An antibody Fv against a bacterial translation elongation factor-like protein

The target, a translation elongation factor-like protein from candidate phyla bacteria, or possibly one domain of it: MAEGKVIGKVTHYYDKLGVAIVELADTLKVGDKVKFVKGDSELEQAIESMQIERAAVDSAKKGAVIGVKANEPVKEGAVVYMA

The starting Fv: VH: EVQLQESGPSLVKPSQTLSLTCSVTGDSKGFEYWSWIRKFPGNKLEYMGYIYDDGDTEYHPSLKSRISITRDTSKNQHYLQLSSVTTEDTATYYCANLFQFYWGEGTLVTVSA VL: DIVLTQSPATLSVTPGDSVSLSCRASQSVSKVLHWYQQKSHESPRLLIKYASHLASGIPSRFSGSGSGTDFTLSINSVETEDFGMYFCQQNGTDSPTFGGGTKLEIK

Backbone model:
Amino acid sequence: MAEGKVIGKVTHYYDKLGVAIVELADTLKVGDKVKFVKGDSELEQAIESMQIERAAVDSAKKGAVIGVKANEPVKEGAVVYMA
Amino acid sequence: EVQLQESGPSLVKPSQTLSLTCSVTGDSKGFEYWSWIRKFPGNKLEYMGYIYDDGDTEYHPSLKSRISITRDTSKNQHYLQLSSVTTEDTATYYCANLFQFYWGEGTLVTVSA
Amino acid sequence: DIVLTQSPATLSVTPGDSVSLSCRASQSVSKVLHWYQQKSHESPRLLIKYASHLASGIPSRFSGSGSGTDFTLSINSVETEDFGMYFCQQNGTDSPTFGGGTKLEIK
């Protein structure tokens, strides 16, 4: 099954916080459903919040580096697809 | 927007306990990970430790025997206690969130007889 | 602890010069390396996050590069407001650390 549009890539995962740092290749909005994929590891979830530095944001564009709460651990280097 | 403000005495005598409060205002939902950092004369920055949203703490090994970081979530405050201070503990103390890049204004604490 | 070594300790430049500041980590921090500016009596100001990403509100004359152990902060055409201290900081491990700083000064 082909994956959807590439949204970004996980550059780091803070395990204690449950936060994935995602470098965006396309626009992402709160409410979007995404899939994190690395090898055989997959996680599908809605994006319930996004952070850019000191601010919560409703959307972020290509080139932004954002923090998102991950429902389960994700691997560094996981590709983020729109689901 | 989150704002951080340190408060406490600016002068502490040797052998006493240094006690500081960090007050957090604004919407801090999402990422609750609060650290204490100090800057010595000569511009050296030292991470001291943090407190995590489940109450877990981690302290720099060089301070582990003297440091305590605690919190009161109902007041949205966290606290630094550093016991048995010496003049070498003179520094500007900051509370910070190093994952969301929040820093307080800093408060200078001088340890002097 | 991961030691961050910044060089040079001091850079003396004229406004309009372009400069590069170095930060070397004692072991890999991947891309989890950030750059701050700190002026006298101020809190640290984030310039670059995750090695190469310009922080919100920071002029584009600032840029960052590197991964692993070797990192560079570049300032194209230094302006008078750029003088001050510059620190690198890593939090790719459980124990964040800071570099010793580079002082950017006029002349």
């Amino acid at each position: 099954m082909a994956e959807g549009k590439v949204i970004g890539k996980v550059t780091h995962y803070y395990d204690k916080l449950g936060v994935a740092i995602v470098e965006l290749a396309d626009t992402l909005k709160v409410g979007d459903k995404v899939k994190f994929v690395k090898g055989d590891s997959e996680l599908e979830q809605a994006i319930e919040s996004m952070q850019i530095e000191r601010a919560a944001v409703d959307s972020a564009k290509k080139g932004a580096v954002i923090g998102v709460k991950a429902n389960e651990p994700v691997k560094e280097g996981a590709v983020v697809y729109m689901a | 927007e989150v704002q951080l403000q340190e408060s406490g005495p600016s002068l502490v005598k040797p052998s006493q306990t240094l006690s500081l409060t960090c007050s957090v205002t604004g919407d801090s939902k999402g990422f609750e990970y609060w650290s204490w950092i100090r800057k010595f004369p000569g511009n050296k920055l030292e991470y001291m430790g943090y407190i995590y949203d489940d109450g877990d703490t981690e302290y720099h090994p060089s301070l582990k025997s003297r440091i305590s970081i605690t919190r009161d979530t109902s007041k949205n405050q966290h606290y630094l206690q550093l016991s048995s201070v010496t003049t070498e503990d003179t520094a500007t103390y900051y509370c910070a969130n190093l994952f969301q890049f929040y820093w307080g204004e800093g408060t200078l604490v001088t340890v002097s007889a | 602890d991961i030691v961050l070594t910044q060089s040079p300790a001091t850079l003396s430049v004229t406004p309009g010069d372009s400069v590069s500041l170095s930060c070397r980590a004692s072991q890999s921090v991947s891309k989890v390396l950030h750059w701050y500016q700190q002026k006298s009596h101020e809190s640290p100001r984030l310039l670059i996050k995750y090695a190469s990403h310009l922080a919100s509100g920071i002029p584009s004359r600032f840029s960052g590069s590197g991964s692993g152990t070797d990192f560079t902060l570049s300032i194209n055409s230094v302006e008078t407001e750029d003088f001050g201290m510059y620190f690198c900081q890593q939090n790719g491990t459980d124990s964040p650390t800071f570099g010793g700083g580079t002082k950017l000064e006029i002349k």

The site is mostly strand, with target H12, Y14, V19, I21 and V65 meeting the antibody alongside a helical patch at K16 and L17 and a loop running from Q51 to R54. Binder residues are marked HC or LC for heavy or light chain, and unmarked residues belong to the target. Numbering is sequential along each chain. The structures and binding effects are all computed, not measured, and may be mistaken.

Relative to the starting design, LC N91->K is predicted to strongly disfavor complex formation. The asparagine, in CDR-L3, hydrogen bonds to Y14. The variant cannot be placed reliably, so we can only infer that a long, positive side chain suits this spot poorly. The starting design remains the current lead.

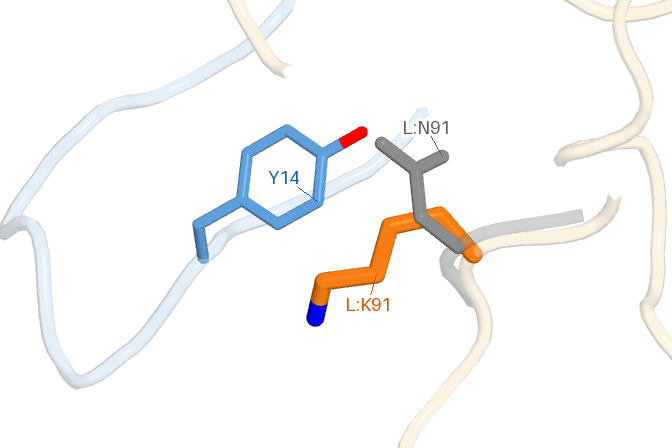
LC N91->K laid onto the earlier pose, with the old side chain gray, the new one orange and target Y14 blue. Here and below, any dashes link polar atoms that lie close in one sampled model; the description keeps to bonds found in a majority of the models.

The predicted effect of HC Y52->F is that binding gets neither stronger nor weaker. Either ring lies against K16 and L17 from CDR-H2, suggesting that the hydroxyl adds little. Some HC F31 and HC Q100 contacts disappear at no apparent cost, and the tyrosine stays.

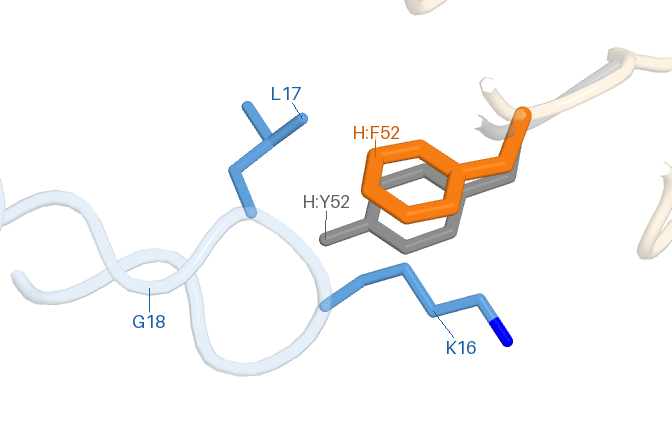
HC Y52->F beside target K16, L17 and G18.

Given LC N91->D and LC G92->Y together, the Fv is expected to bind better. The aspartate keeps the hydrogen bond to Y14 and also packs against it, while the tyrosine rests on H12, which glycine only grazed. A backbone hydrogen bond between HC Q100 and R54 is lost. Closer packing by CDR-L3 plausibly outweighs that, though neither substitution can take the credit alone. This variant becomes the current lead.

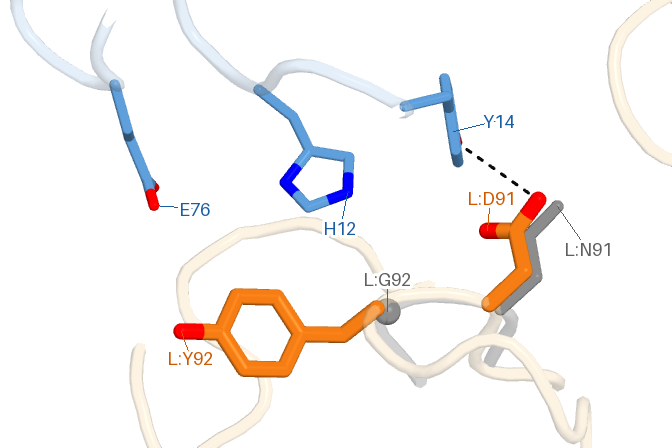
LC N91->D and LC G92->Y with target H12, Y14 and E76.

Should HC Y102->R and LC Y92->T be made, recognition is predicted to deteriorate. The arginine, in CDR-H3, preserves the tyrosine's packing on R54 and hydrogen bond to its backbone, but brings like charges together. The threonine hardly reaches H12. Repulsion, lost packing or both could be responsible, and neither substitution is kept.

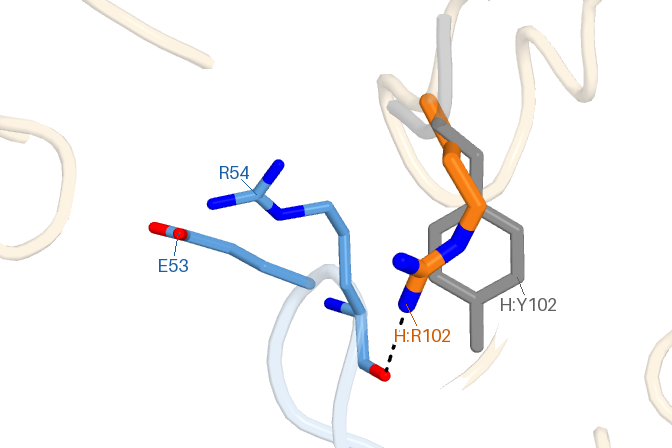
HC Y102->R near target E53 and R54.

Relative to the current lead, HC Q100->E with LC D91->K strongly disfavors the modelled complex. The glutamate still touches Q51 but lacks the glutamine's hydrogen bond, and the lysine likewise lies on Y14 without bonding to it. Lysine has already fared badly here alone, so the glutamate's share is unclear. The pair is dropped.

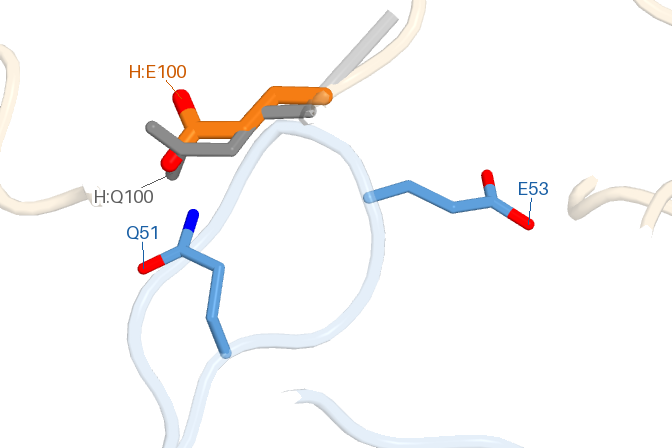
HC Q100->E with target Q51 and E53.

The expected effect of HC G30->V is to leave binding about where it is. Neither residue makes a lasting contact from this CDR-H1 position. Elsewhere, hydrogen bonds form from HC F101 to R54 and from LC H53 to G63, while HC Q100 releases Q51. The glycine is retained.

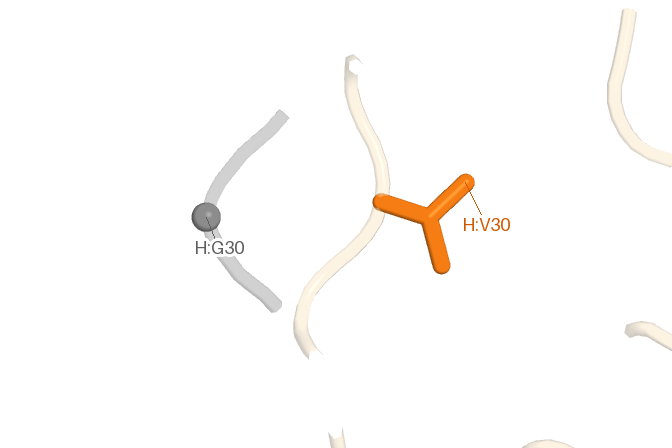
HC G30->V, with the old binder laid onto the new pose and no target residue near enough to draw.

If the Fv is given LC H34->I and LC Y50->V, it is predicted to bind far worse. The histidine only brushes Y14, whereas the CDR-L2 tyrosine hydrogen bonds to it and covers I21 and V65. Losing that ring is the tempting explanation, but the variant has no trustworthy pose and the two effects cannot be separated. The current lead stands.

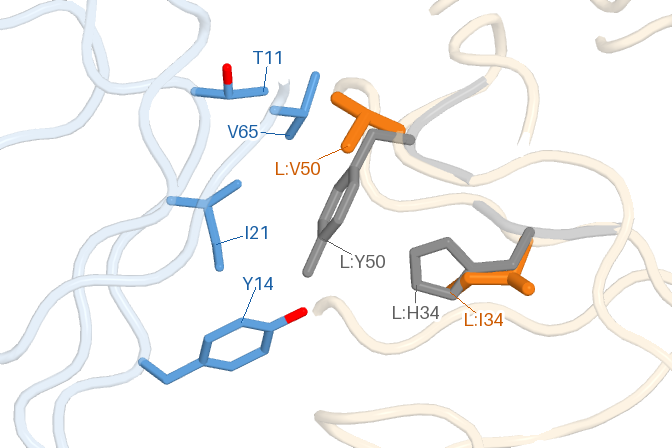
LC H34->I and LC Y50->V laid onto the earlier pose, with target T11, Y14, I21 and V65.

With HC Y33->R, recognition is expected to improve. Arginine leans on L17 from CDR-H1 as tyrosine did, so the local contact does not explain the gain. Other parts of the interface adjust: HC D54 forms a salt bridge with K16, HC D56 packs against that lysine, and the HC F101 backbone bonds to R54, while HC E1 loses its salt bridge to R54. The benefit may therefore be indirect. The arginine is carried forward.

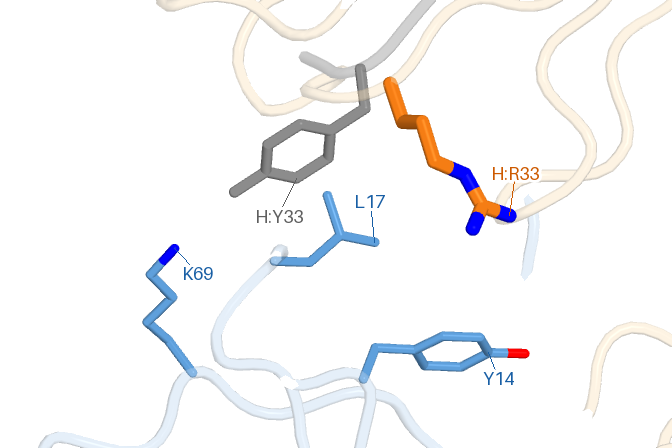
HC Y33->R among target Y14, L17 and K69.

Against the current lead, LC Y50->M is predicted to disfavor complex formation. Methionine reaches I21 and V65 just as the tyrosine does, but neighboring LC K49 comes off V65. A flat, rigid ring may cover these branched hydrophobic residues better than a flexible chain can. The tyrosine stays.

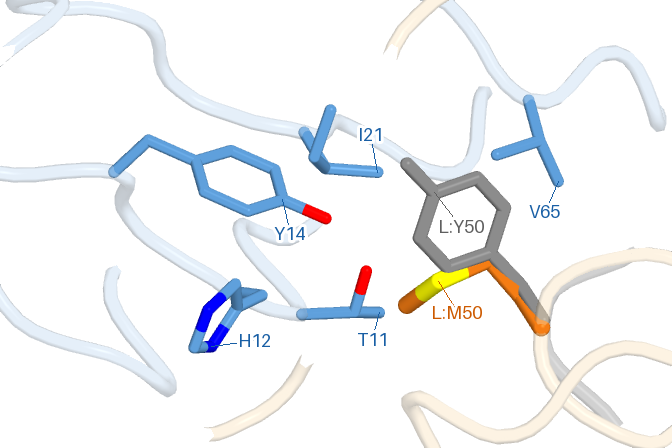
LC Y50->M with target T11, H12, Y14, I21 and V65.

The computed effect of HC F99->L is that binding gets stronger. Phenylalanine, in CDR-H3, touches Y14, L17, V19 and I21, while leucine keeps only Y14. HC Q100 gains a hydrogen bond to the E53 backbone, but HC F101 loses its bond to R54 and LC K49 its packing on V65. The contacts alone do not account for the result; perhaps the smaller side chain lets the loop settle more comfortably. Leucine joins the current lead.

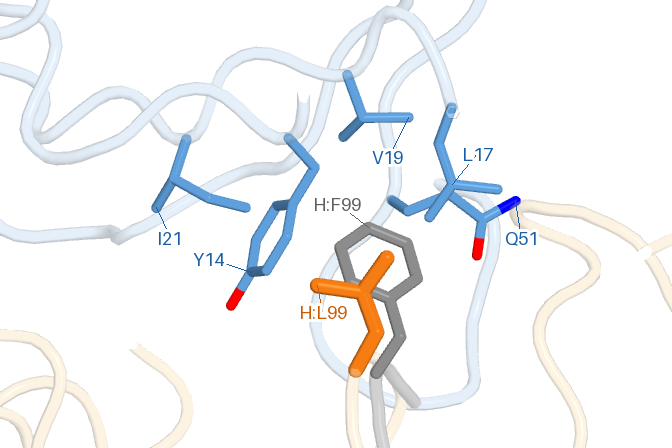
HC F99->L with target Y14, L17, V19, I21 and Q51.

Given LC D91->V, the Fv is expected to bind much worse. Aspartate both hydrogen bonds to Y14 and packs against it, whereas valine holds it only through the backbone. LC Y92 picks up a backbone hydrogen bond to H12, and HC Q100 loses its bond to E53. Taken with the lysine variants, this suggests that Y14 needs a short, polar partner here. The aspartate is kept.

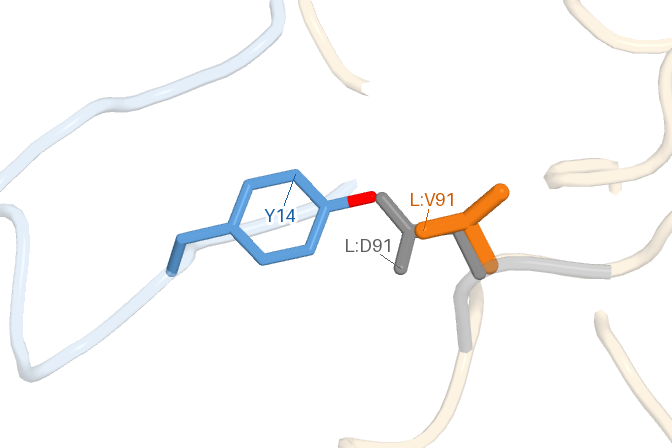
LC D91->V beside target Y14.

Should HC Y102->L be made, modelled recognition deteriorates. Leucine still lies against R54 but has no polar group for its backbone. Added packing by HC F31, HC L99 and HC Q100 comes with lost hydrogen bonds to the backbones of E53 and G63. Exchanging these polar contacts for packing appears to be a poor trade, and the current lead is unchanged.

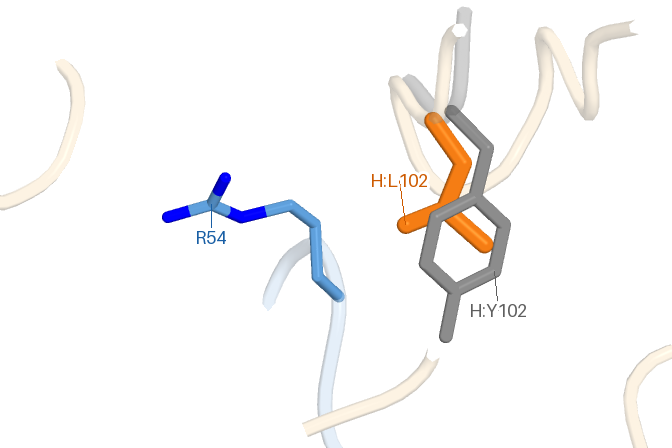
HC Y102->L beside target R54.

Relative to the current lead, HC D56->S is predicted to leave complex formation essentially unaffected. The CDR-H2 aspartate packs against K16 and forms a salt bridge with it, and serine offers a hydrogen bond instead. A neutral polar partner seems sufficient for this lysine, but the substitution is not adopted.

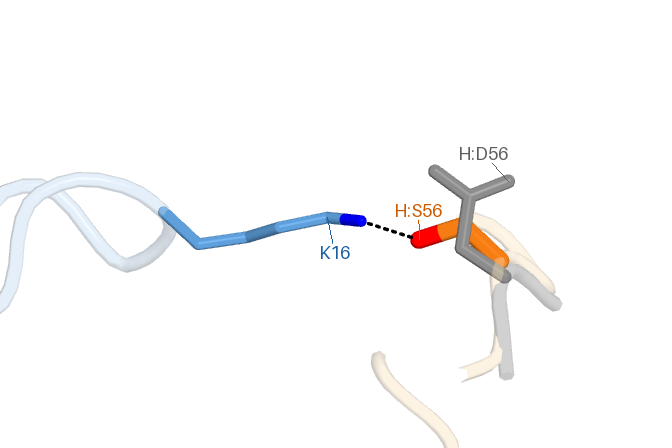
HC D56->S beside target K16.

The predicted effect of HC G30->A with HC E32->K is that binding gets much weaker. Beforehand, the glycine just skims Q51 and the glutamate L17. Afterwards the Fv sits in a different pose, with the alanine making no stable contact and the lysine forming a salt bridge to E23. Since valine was tolerated at HC 30, the charge reversal is the likelier cause, though it is not tested alone. Both are discarded.

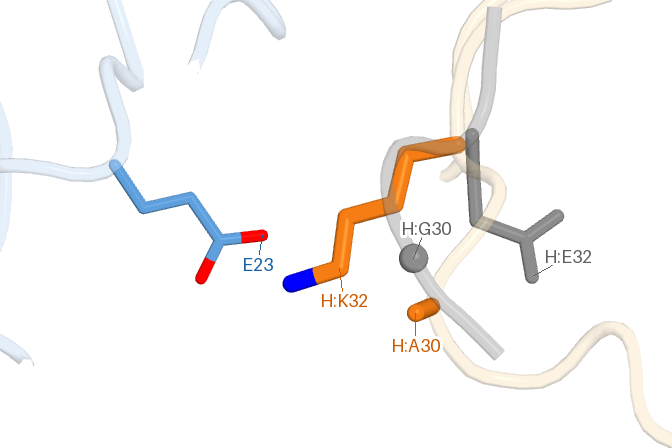
HC G30->A and HC E32->K with target E23, the old binder laid onto the new pose.

If LC Y50->M is made in the current lead, which now carries HC L99, the Fv is expected to bind worse. Methionine keeps I21 but exchanges V65 for T11. HC L99 reaches L17 and LC K49 engages V65, evidently without compensating. The same outcome in two backgrounds supports a preference for the ring, which is retained.

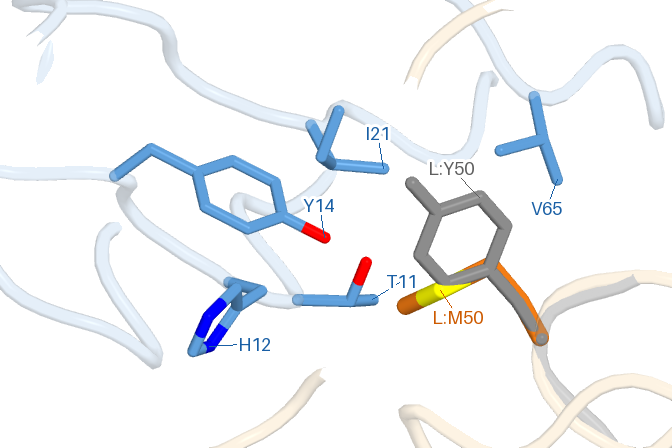
LC Y50->M among target T11, H12, Y14, I21 and V65.

The best design overall carries HC Y33->R, HC F99->L, LC N91->D and LC G92->Y. It is predicted to bind far better than the starting Fv, with a confidently modelled interface.

Its sequence: VH: EVQLQESGPSLVKPSQTLSLTCSVTGDSKGFERWSWIRKFPGNKLEYMGYIYDDGDTEYHPSLKSRISITRDTSKNQHYLQLSSVTTEDTATYYCANLLQFYWGEGTLVTVSA VL: DIVLTQSPATLSVTPGDSVSLSCRASQSVSKVLHWYQQKSHESPRLLIKYASHLASGIPSRFSGSGSGTDFTLSINSVETEDFGMYFCQQDYTDSPTFGGGTKLEIK

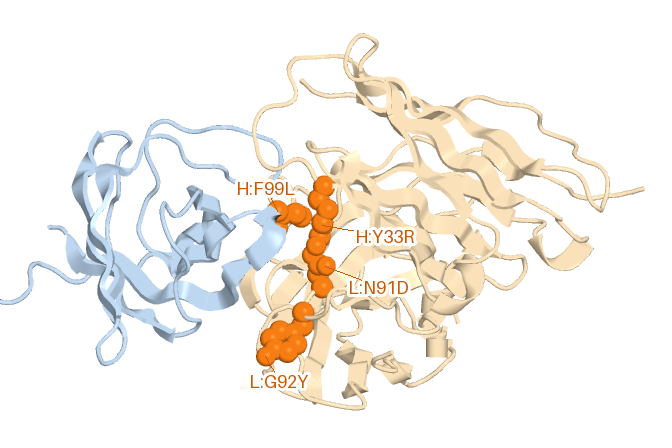
The whole final complex, with the target pale blue, the binder pale orange and side chains that differ from the start as orange spheres.

On this target's strands, the predictions favor a short, polar side chain at LC 91 to hydrogen bond with Y14, best seen as aspartate paired with an LC 92 tyrosine on H12. They also favor tyrosine at LC 50 over I21 and V65, and leucine rather than phenylalanine at HC 99. At the target loop they favor tyrosine at HC 102, which both packs on R54 and bonds to its backbone. The best model also has HC Q100 bonded to Q51 and LC K49 paired with E53, though neither is tested alone. By the helix, arginine is preferred to tyrosine at HC 33, while HC 52 accepts either tyrosine or phenylalanine and HC 56 either aspartate or serine.

The predictions argue most strongly against lysine or valine at LC 91, and also against methionine at LC 50 and leucine at HC 102. Positive charge at HC 32 or HC 102 and valine at LC 50 look risky too, although that evidence comes only from paired substitutions.